# Fitting a helical minibinder to a bacterial carrier domain

A hydrophobic patch bordered by acidic side chains poses a double problem: a binder has to cover the nonpolar surface while accommodating carboxylates that are costly to remove from water. The target here, a bacterial carrier domain-containing protein, presented such a site to a 93-residue minibinder.

Target sequence: MTNEQILALIKEAFVFAIPEQALAVEALTIDRTLGEVGVSSIIALEMAGYIENKLSVQFADDELAQISTIKGFINLIRQHTNVIA

Starting binder: SRRRRILRLFKRRLRRLVRRMVEEELRGEGVDVDGIDVDAYVDDAALDVAAARFLELLEAADGGRMDGPAMYARRRAVAAPVQRATLRRIRRQ

Co-folded model of the target and the binder:
Amino acid sequence: MTNEQILALIKEAFVFAIPEQALAVEALTIDRTLGEVGVSSIIALEMAGYIENKLSVQFADDELAQISTIKGFINLIRQHTNVIA
Amino acid sequence: SRRRRILRLFKRRLRRLVRRMVEEELRGEGVDVDGIDVDAYVDDAALDVAAARFLELLEAADGGRMDGPAMYARRRAVAAPVQRATLRRIRRQ
């Protein structure tokens, strides 16, 4: 998957987790932290669960604990899709 | 409901974490974990309690915001009683 495809998936997960903030999805850029874009710990776990189901992957809890930015989330997803591919 | 969906997610993730924590401990003792069905020893009701407790902790923390390391530490803390009970059950076999 390209970075653009992965970012689009993250945006899907964001809208799934907090549909009332769907307009904020365009602020999800690679240089921002999850906190800056309003992704709480609960929302981050919901987003991760959405992506796990979509891609049929499982993120380890220590992997999730180490991401704090959109770029970090992209990198984690890429690591799991490279293995599948 | 959204809350029920979140609790199912948390329970699923806690079950995986407990399994990994139990396996790590057993491997450190030299046990071959491939022959052990760890999930069979995990108390499902205890996981429900742990998931609810974890959600309470996240709801109470700083408007629902928590950094990743703090979140992981709290998840391990609610998982630890379940891990210990699971290890005791396995070790009796």

All structures and changes in binding were computed, not measured.

In the starting model, the binder's Ile6, Leu9, Phe10, Phe54, Leu55 and Leu58 gathered around the target's Ile42 and Leu45. Arginines along binder helix 1 paired with the target's Glu46, Glu52 and Asp61, while a binder loop and helix 3 lay against the target's Ser41, Asp61, Asp62 and Ala65. Each design was made from, and compared with, the best binder so far, called the reference.

## 1. R13N+G68Y

The R13N+G68Y variant was predicted to be a worse binder than the reference, the starting sequence. In helix 1, Arg13 had formed salt bridges with the target's Glu52 and Asp61 and a hydrogen bond to its Phe59 backbone; the short, neutral asparagine only grazed Glu52. In helix 3, Tyr68 gained packing against the target's Ala44, Ala65, Ile67 and Ser68, but the binder's Leu9 and Arg75 lost some of theirs. Neither mutation was kept.

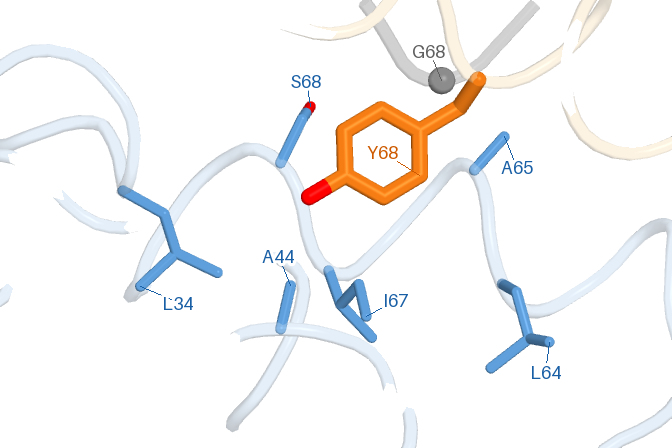
G68Y near the target's Ala44, Ala65, Ile67 and Ser68, with the old residue gray, the new one orange and target residues blue. Throughout, dashed lines are the polar contacts of just the one model drawn; the text counts only contacts that most of the models share.

## 2. R2L+G68Y

Adding R2L+G68Y was expected to make binding far weaker. Leucine could not replace the salt bridge between Arg2, at the start of helix 1, and the target's Glu46. The binder could not be placed reliably, so there were no new contacts to interpret, and the pair was dropped.

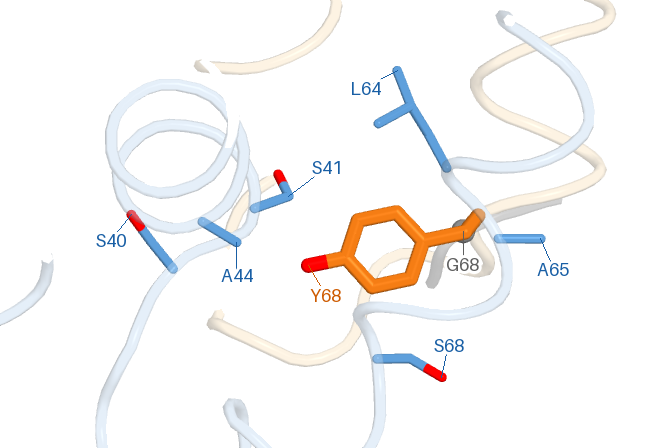
G68Y with the target's Ser40, Ser41, Ala44 and Ala65.

## 3. G68M+M71L

In the G68M+M71L variant, predicted recognition of the target was about equal to that of the reference. Within helix 3, Met68 rested on the target's Leu64 and Ala65, and Leu71 reached the target's Leu45 while keeping methionine's contact with Ser41. However, the binder's Leu55 left the target's Ile42. Gains and losses may have cancelled, and the reference stood.

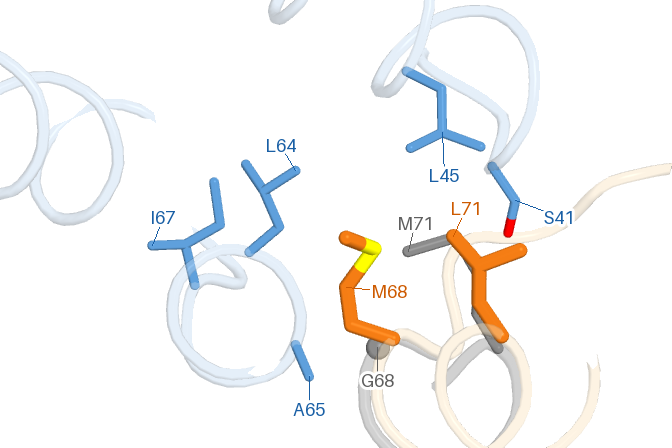
G68M+M71L beside the target's Ser41, Leu45, Leu64 and Ala65.

## 4. R2W+R13P

The R2W+R13P variant was modelled as a far worse binder and was discarded. No dependable bound arrangement emerged. Both mutations removed arginines that had paired with target carboxylates, and proline, which lacks a backbone amide hydrogen, may also have disrupted helix 1.

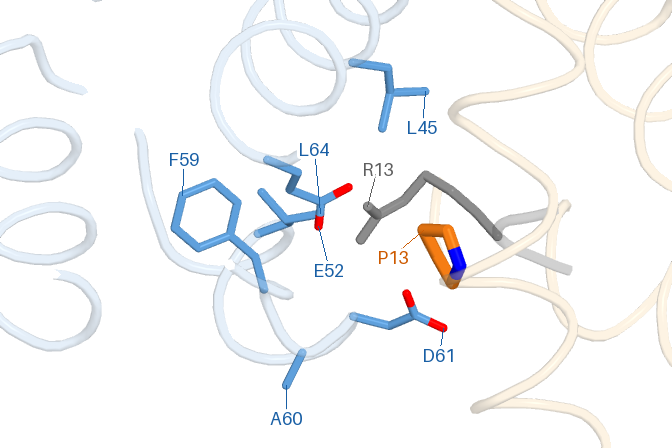
R13P with the target's Glu52, Phe59 and Asp61.

## 5. R5I+L9E

Introducing R5I+L9E was predicted to weaken binding. In helix 1, Arg5 had lain against the target's Phe16 and paired with its Glu46, whereas isoleucine made no lasting contact. Leu9 had covered the target's Leu45 and Glu46; glutamate instead brought a negative charge near its Glu52. Repulsion and lost packing plausibly outweighed gains elsewhere, including a salt bridge from the binder's Arg12 to that same Glu52. The pair was not retained.

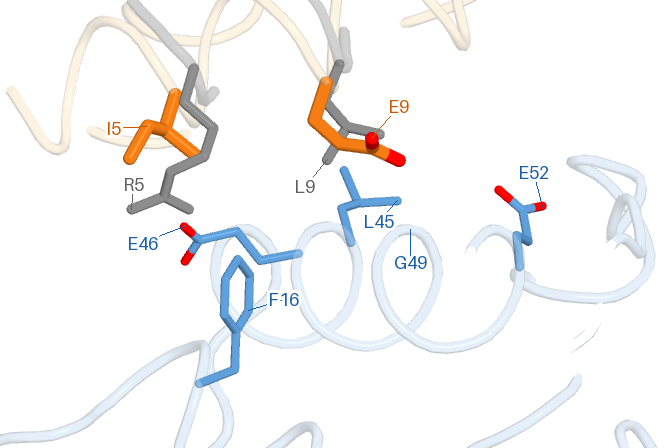
R5I+L9E among the target's Phe16, Leu45, Glu46 and Glu52.

## 6. M66Y+P69Q

With M66Y+P69Q, computed recognition improved over the reference. In the binder's loop, Met66 had offered just a backbone hydrogen bond to the target's Ser41. Tyr66 nestled against the target's Leu34, Ser40, Ser41 and Ala44, and hydrogen-bonded to the backbones of its Val39 and Leu64. In helix 3, Gln69 bonded to the backbone of the target's Ala65, a residue that proline had only brushed.

A broad ring probably suited this surface of mostly small side chains, although this design alone could not divide the credit. Both mutations entered the new reference.

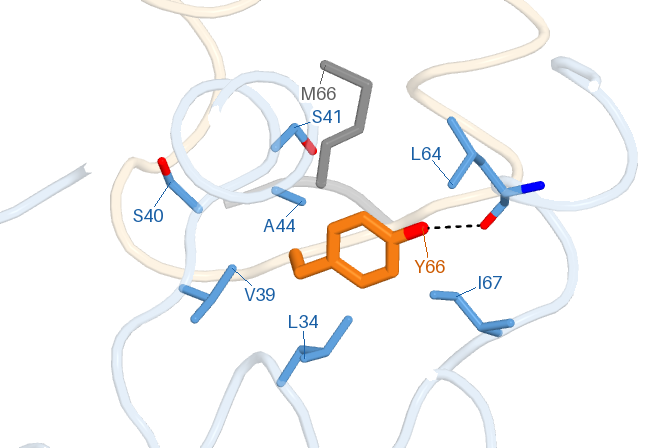
M66Y, with the old binder laid onto the new pose, among the target's Leu34, Val39, Ser41, Ala44 and Leu64.

## 7. R16E+L55F

The R16E+L55F variant was a worse predicted binder than the new reference. Arg16 in helix 1 had paired with the target's Glu52 and engaged its Gln58; glutamate lost the salt bridge and scarcely reached Gln58. Phe55 in helix 2 met the target's Ile42 as leucine had, making the charge reversal the likelier cause. Both mutations were set aside.

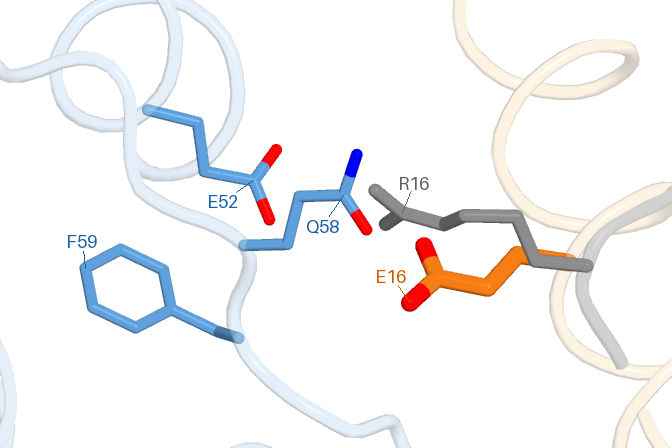
R16E beside the target's Glu52, Gln58 and Phe59.

## 8. R5V+L9R

Adding R5V+L9R was expected to weaken binding greatly. Val5 gave up arginine's contacts with the target's Phe16 and Glu46. Arg9 took over both partners but abandoned leucine's packing on the target's Leu45. As in design 5, changing these two binder positions together was costly, perhaps because a relocated salt bridge could not replace nonpolar cover. The reference was unchanged.

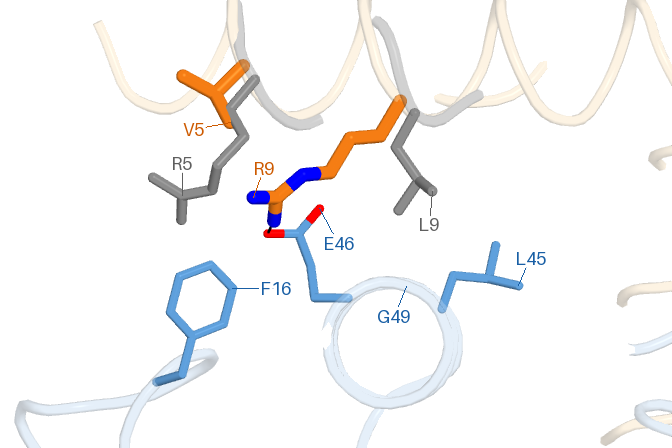
R5V+L9R with the target's Phe16, Leu45 and Glu46.

## 9. R75A+R84E

In the R75A+R84E variant, predicted recognition was greatly improved. Both positions lay in helix 3. Alanine gave up Arg75's packing and salt bridge with the target's Asp61, while position 84 had no stable target contact before or after. Elsewhere, the binder's Leu9 gained packing on the target's Glu46, and the binder's Arg13 on the target's Leu45.

These contacts did not readily explain so large a gain. Reduced crowding near the binder's Arg13, or less repulsion within this arginine-rich binder, might have contributed, but neither mutation was tested alone. Both were carried into the new reference.

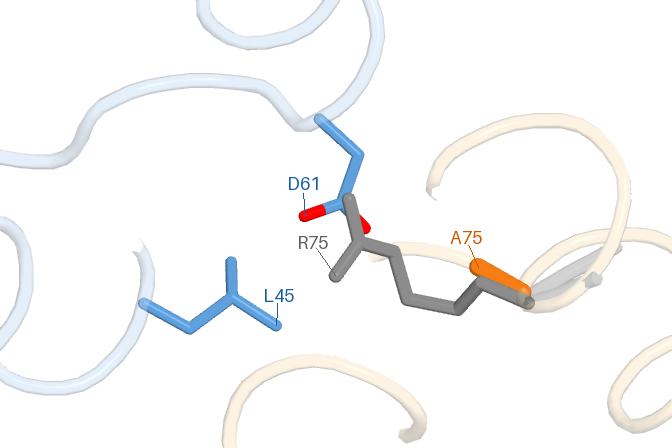
R75A near the target's Leu45 and Asp61.

## 10. E59M+R65Q

The E59M+R65Q variant was computed to be about as good a binder as the reference, which stayed in place. Position 59 in helix 2 only skimmed the target's Ile42 with either side chain, and Gln65 in the loop rested on the target's Gly35 as arginine had. Neither original charge appeared essential.

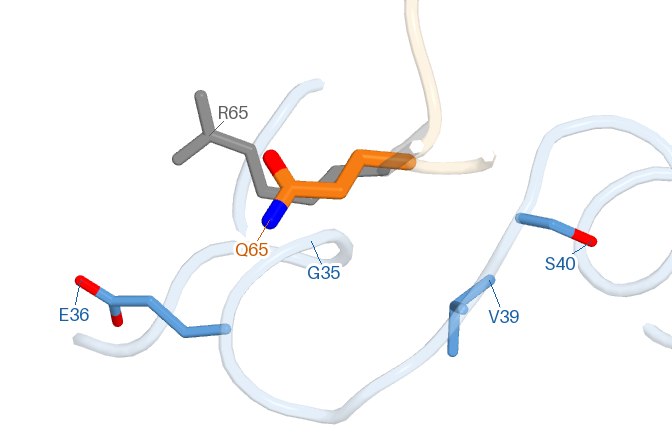
R65Q beside the target's Gly35, Glu36, Val39 and Ser40.

## 11. R13M+F54L

Introducing R13M+F54L was predicted to loosen binding. Met13 preserved packing on the target's Leu45 but lost arginine's bonds to its Glu52, Asp61 and Phe59 backbone. In helix 2, the smaller Leu54 no longer reached the target's Leu45. Either loss could have mattered, and neither mutation was kept.

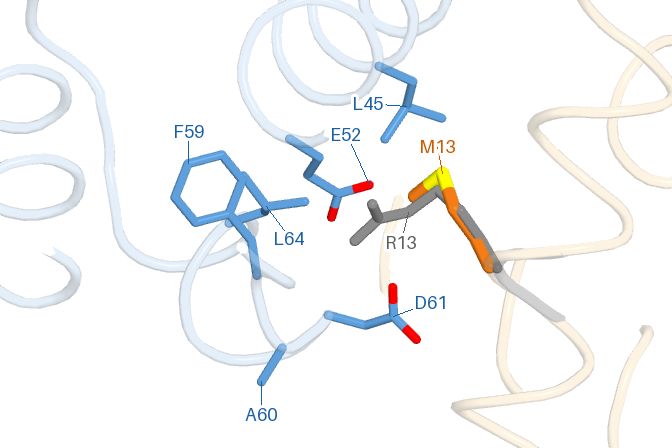
R13M among the target's Leu45, Glu52, Phe59 and Asp61.

## 12. Y66F+Q69P

With Y66F+Q69P, modelled recognition roughly matched that of the reference. Phe66 retained most of tyrosine's packing but, lacking the hydroxyl, lost the hydrogen bond to the target's Leu64 backbone. Restoring Pro69 removed the bond to the target's Ala65. Both bonds thus seemed dispensable, pointing to the aromatic ring as the main gain in design 6. The reference kept Tyr66 and Gln69.

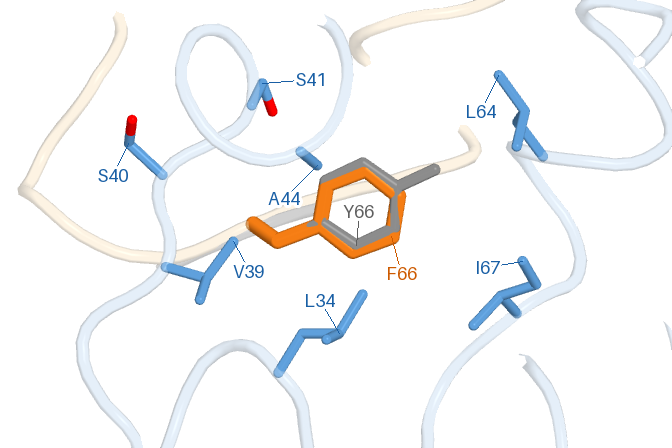
Y66F with the target's Leu34, Ser41, Ala44 and Leu64.

## 13. L58F+Y66F

The L58F+Y66F variant was predicted to bind less well than the reference and was dropped. Phe66 again kept the ring's packing. Phe58 in helix 2 added the target's Leu45 to leucine's partners, Ser41 and Ile42, but the binder's Arg13, Leu55 and Met71 each lost packing on that patch. Since Y66F had been tolerated in design 12, the bulkier residue at position 58 had probably displaced its neighbours.

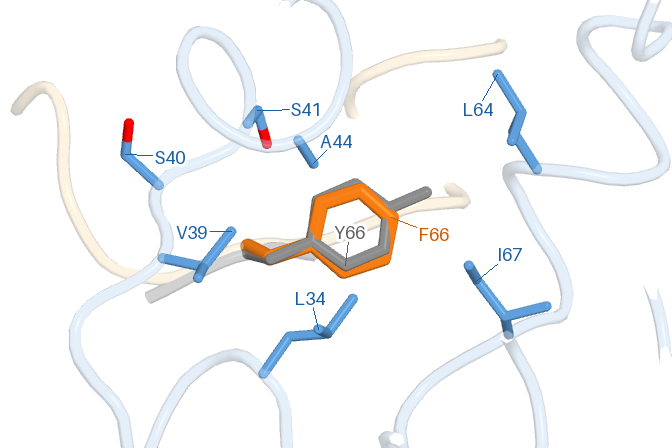
Y66F among the target's Leu34, Val39, Ser40 and Ile67.

## 14. F10I+Y72L

Adding F10I+Y72L was expected to make binding weaker. Phe10 in helix 1 had spanned the target's Ile42 and Leu45; isoleucine hardly reached Leu45, and the binder's Leu9 and Arg13 also lost packing. Leu72 in helix 3 kept tyrosine's target partners, Asp61, Asp62 and Ala65, so suspicion fell mainly on position 10. The reference stood.

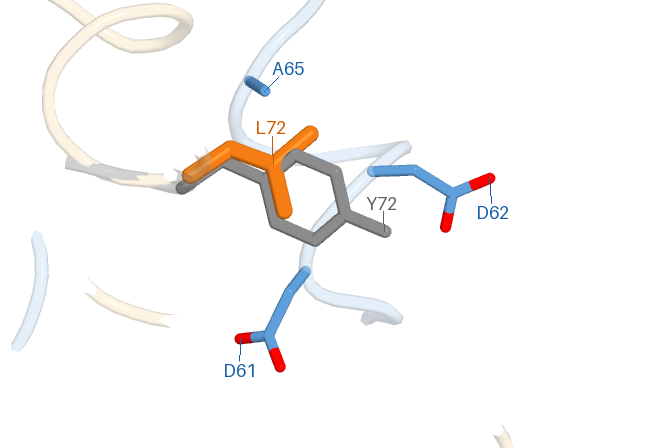
Y72L beside the target's Asp61, Asp62 and Ala65.

## 15. R16P+L17M

In the R16P+L17M variant, computed recognition was poorer than in the reference. Pro16 lost arginine's contacts with the target's Glu52 and Gln58 and may have distorted helix 1. Next to it, Met17 made fuller contact with the target's Asp61 than leucine had, apparently without compensating. The pair was discarded.

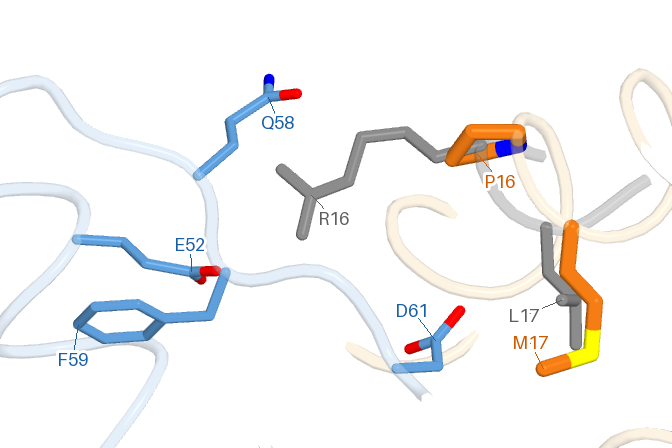
R16P+L17M with the target's Glu52, Gln58, Phe59 and Asp61.

## 16. R65L+G68W

The R65L+G68W variant was predicted to be a far worse binder and was not adopted. Leu65 lost arginine's contact with the target's Gly35. Trp68 packed widely where glycine had hardly touched, including on the target's Leu34, Ala44 and Leu64. Meanwhile, the binder's Tyr66 and Met71 lost packing on the target's Ser41, and Tyr66 lost its bond to the target's Leu64. The large indole may have competed for surface that the loop already used.

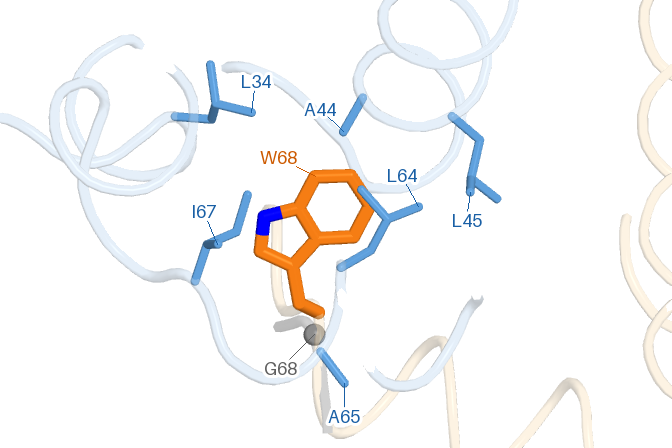
G68W among the target's Leu34, Ala44, Leu45, Leu64, Ala65 and Ile67.

## The final design and what the target wanted

The best binder was design 9, carrying M66Y+P69Q+R75A+R84E. It was predicted to bind far better than the start, with a confidently modelled interface.

Final sequence: SRRRRILRLFKRRLRRLVRRMVEEELRGEGVDVDGIDVDAYVDDAALDVAAARFLELLEAADGGRYDGQAMYARARAVAAPVQEATLRRIRRQ

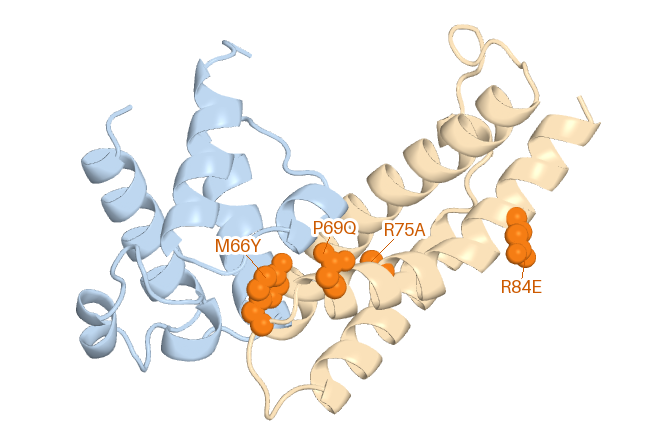
The final complex, with the target pale blue, the binder pale orange and side chains that differ from the start as orange spheres.

The predictions favored a fitted nonpolar centre, with the binder's Leu9, Phe10, Phe54, Leu55 and Leu58 covering the target's Ile42 and Leu45. Around it they favored long, positive side chains: binder Arg2 and Arg5 for target Glu46, and binder Arg13 and Arg16 for target Glu52, with Arg13 also reaching target Asp61. They also favored an aromatic ring at binder position 66, either tyrosine or phenylalanine, and the combination of Ala75 and Glu84 in helix 3.

Because mutations came in pairs, the warnings were less certain for any single position. Predicted binding fell in designs that replaced those helix 1 arginines, put proline in that helix, charged position 9, shrank Phe10 or Phe54, or placed an aromatic ring at position 58 or 68. New packing was a poor guide to improvement when it came at the expense of established contacts.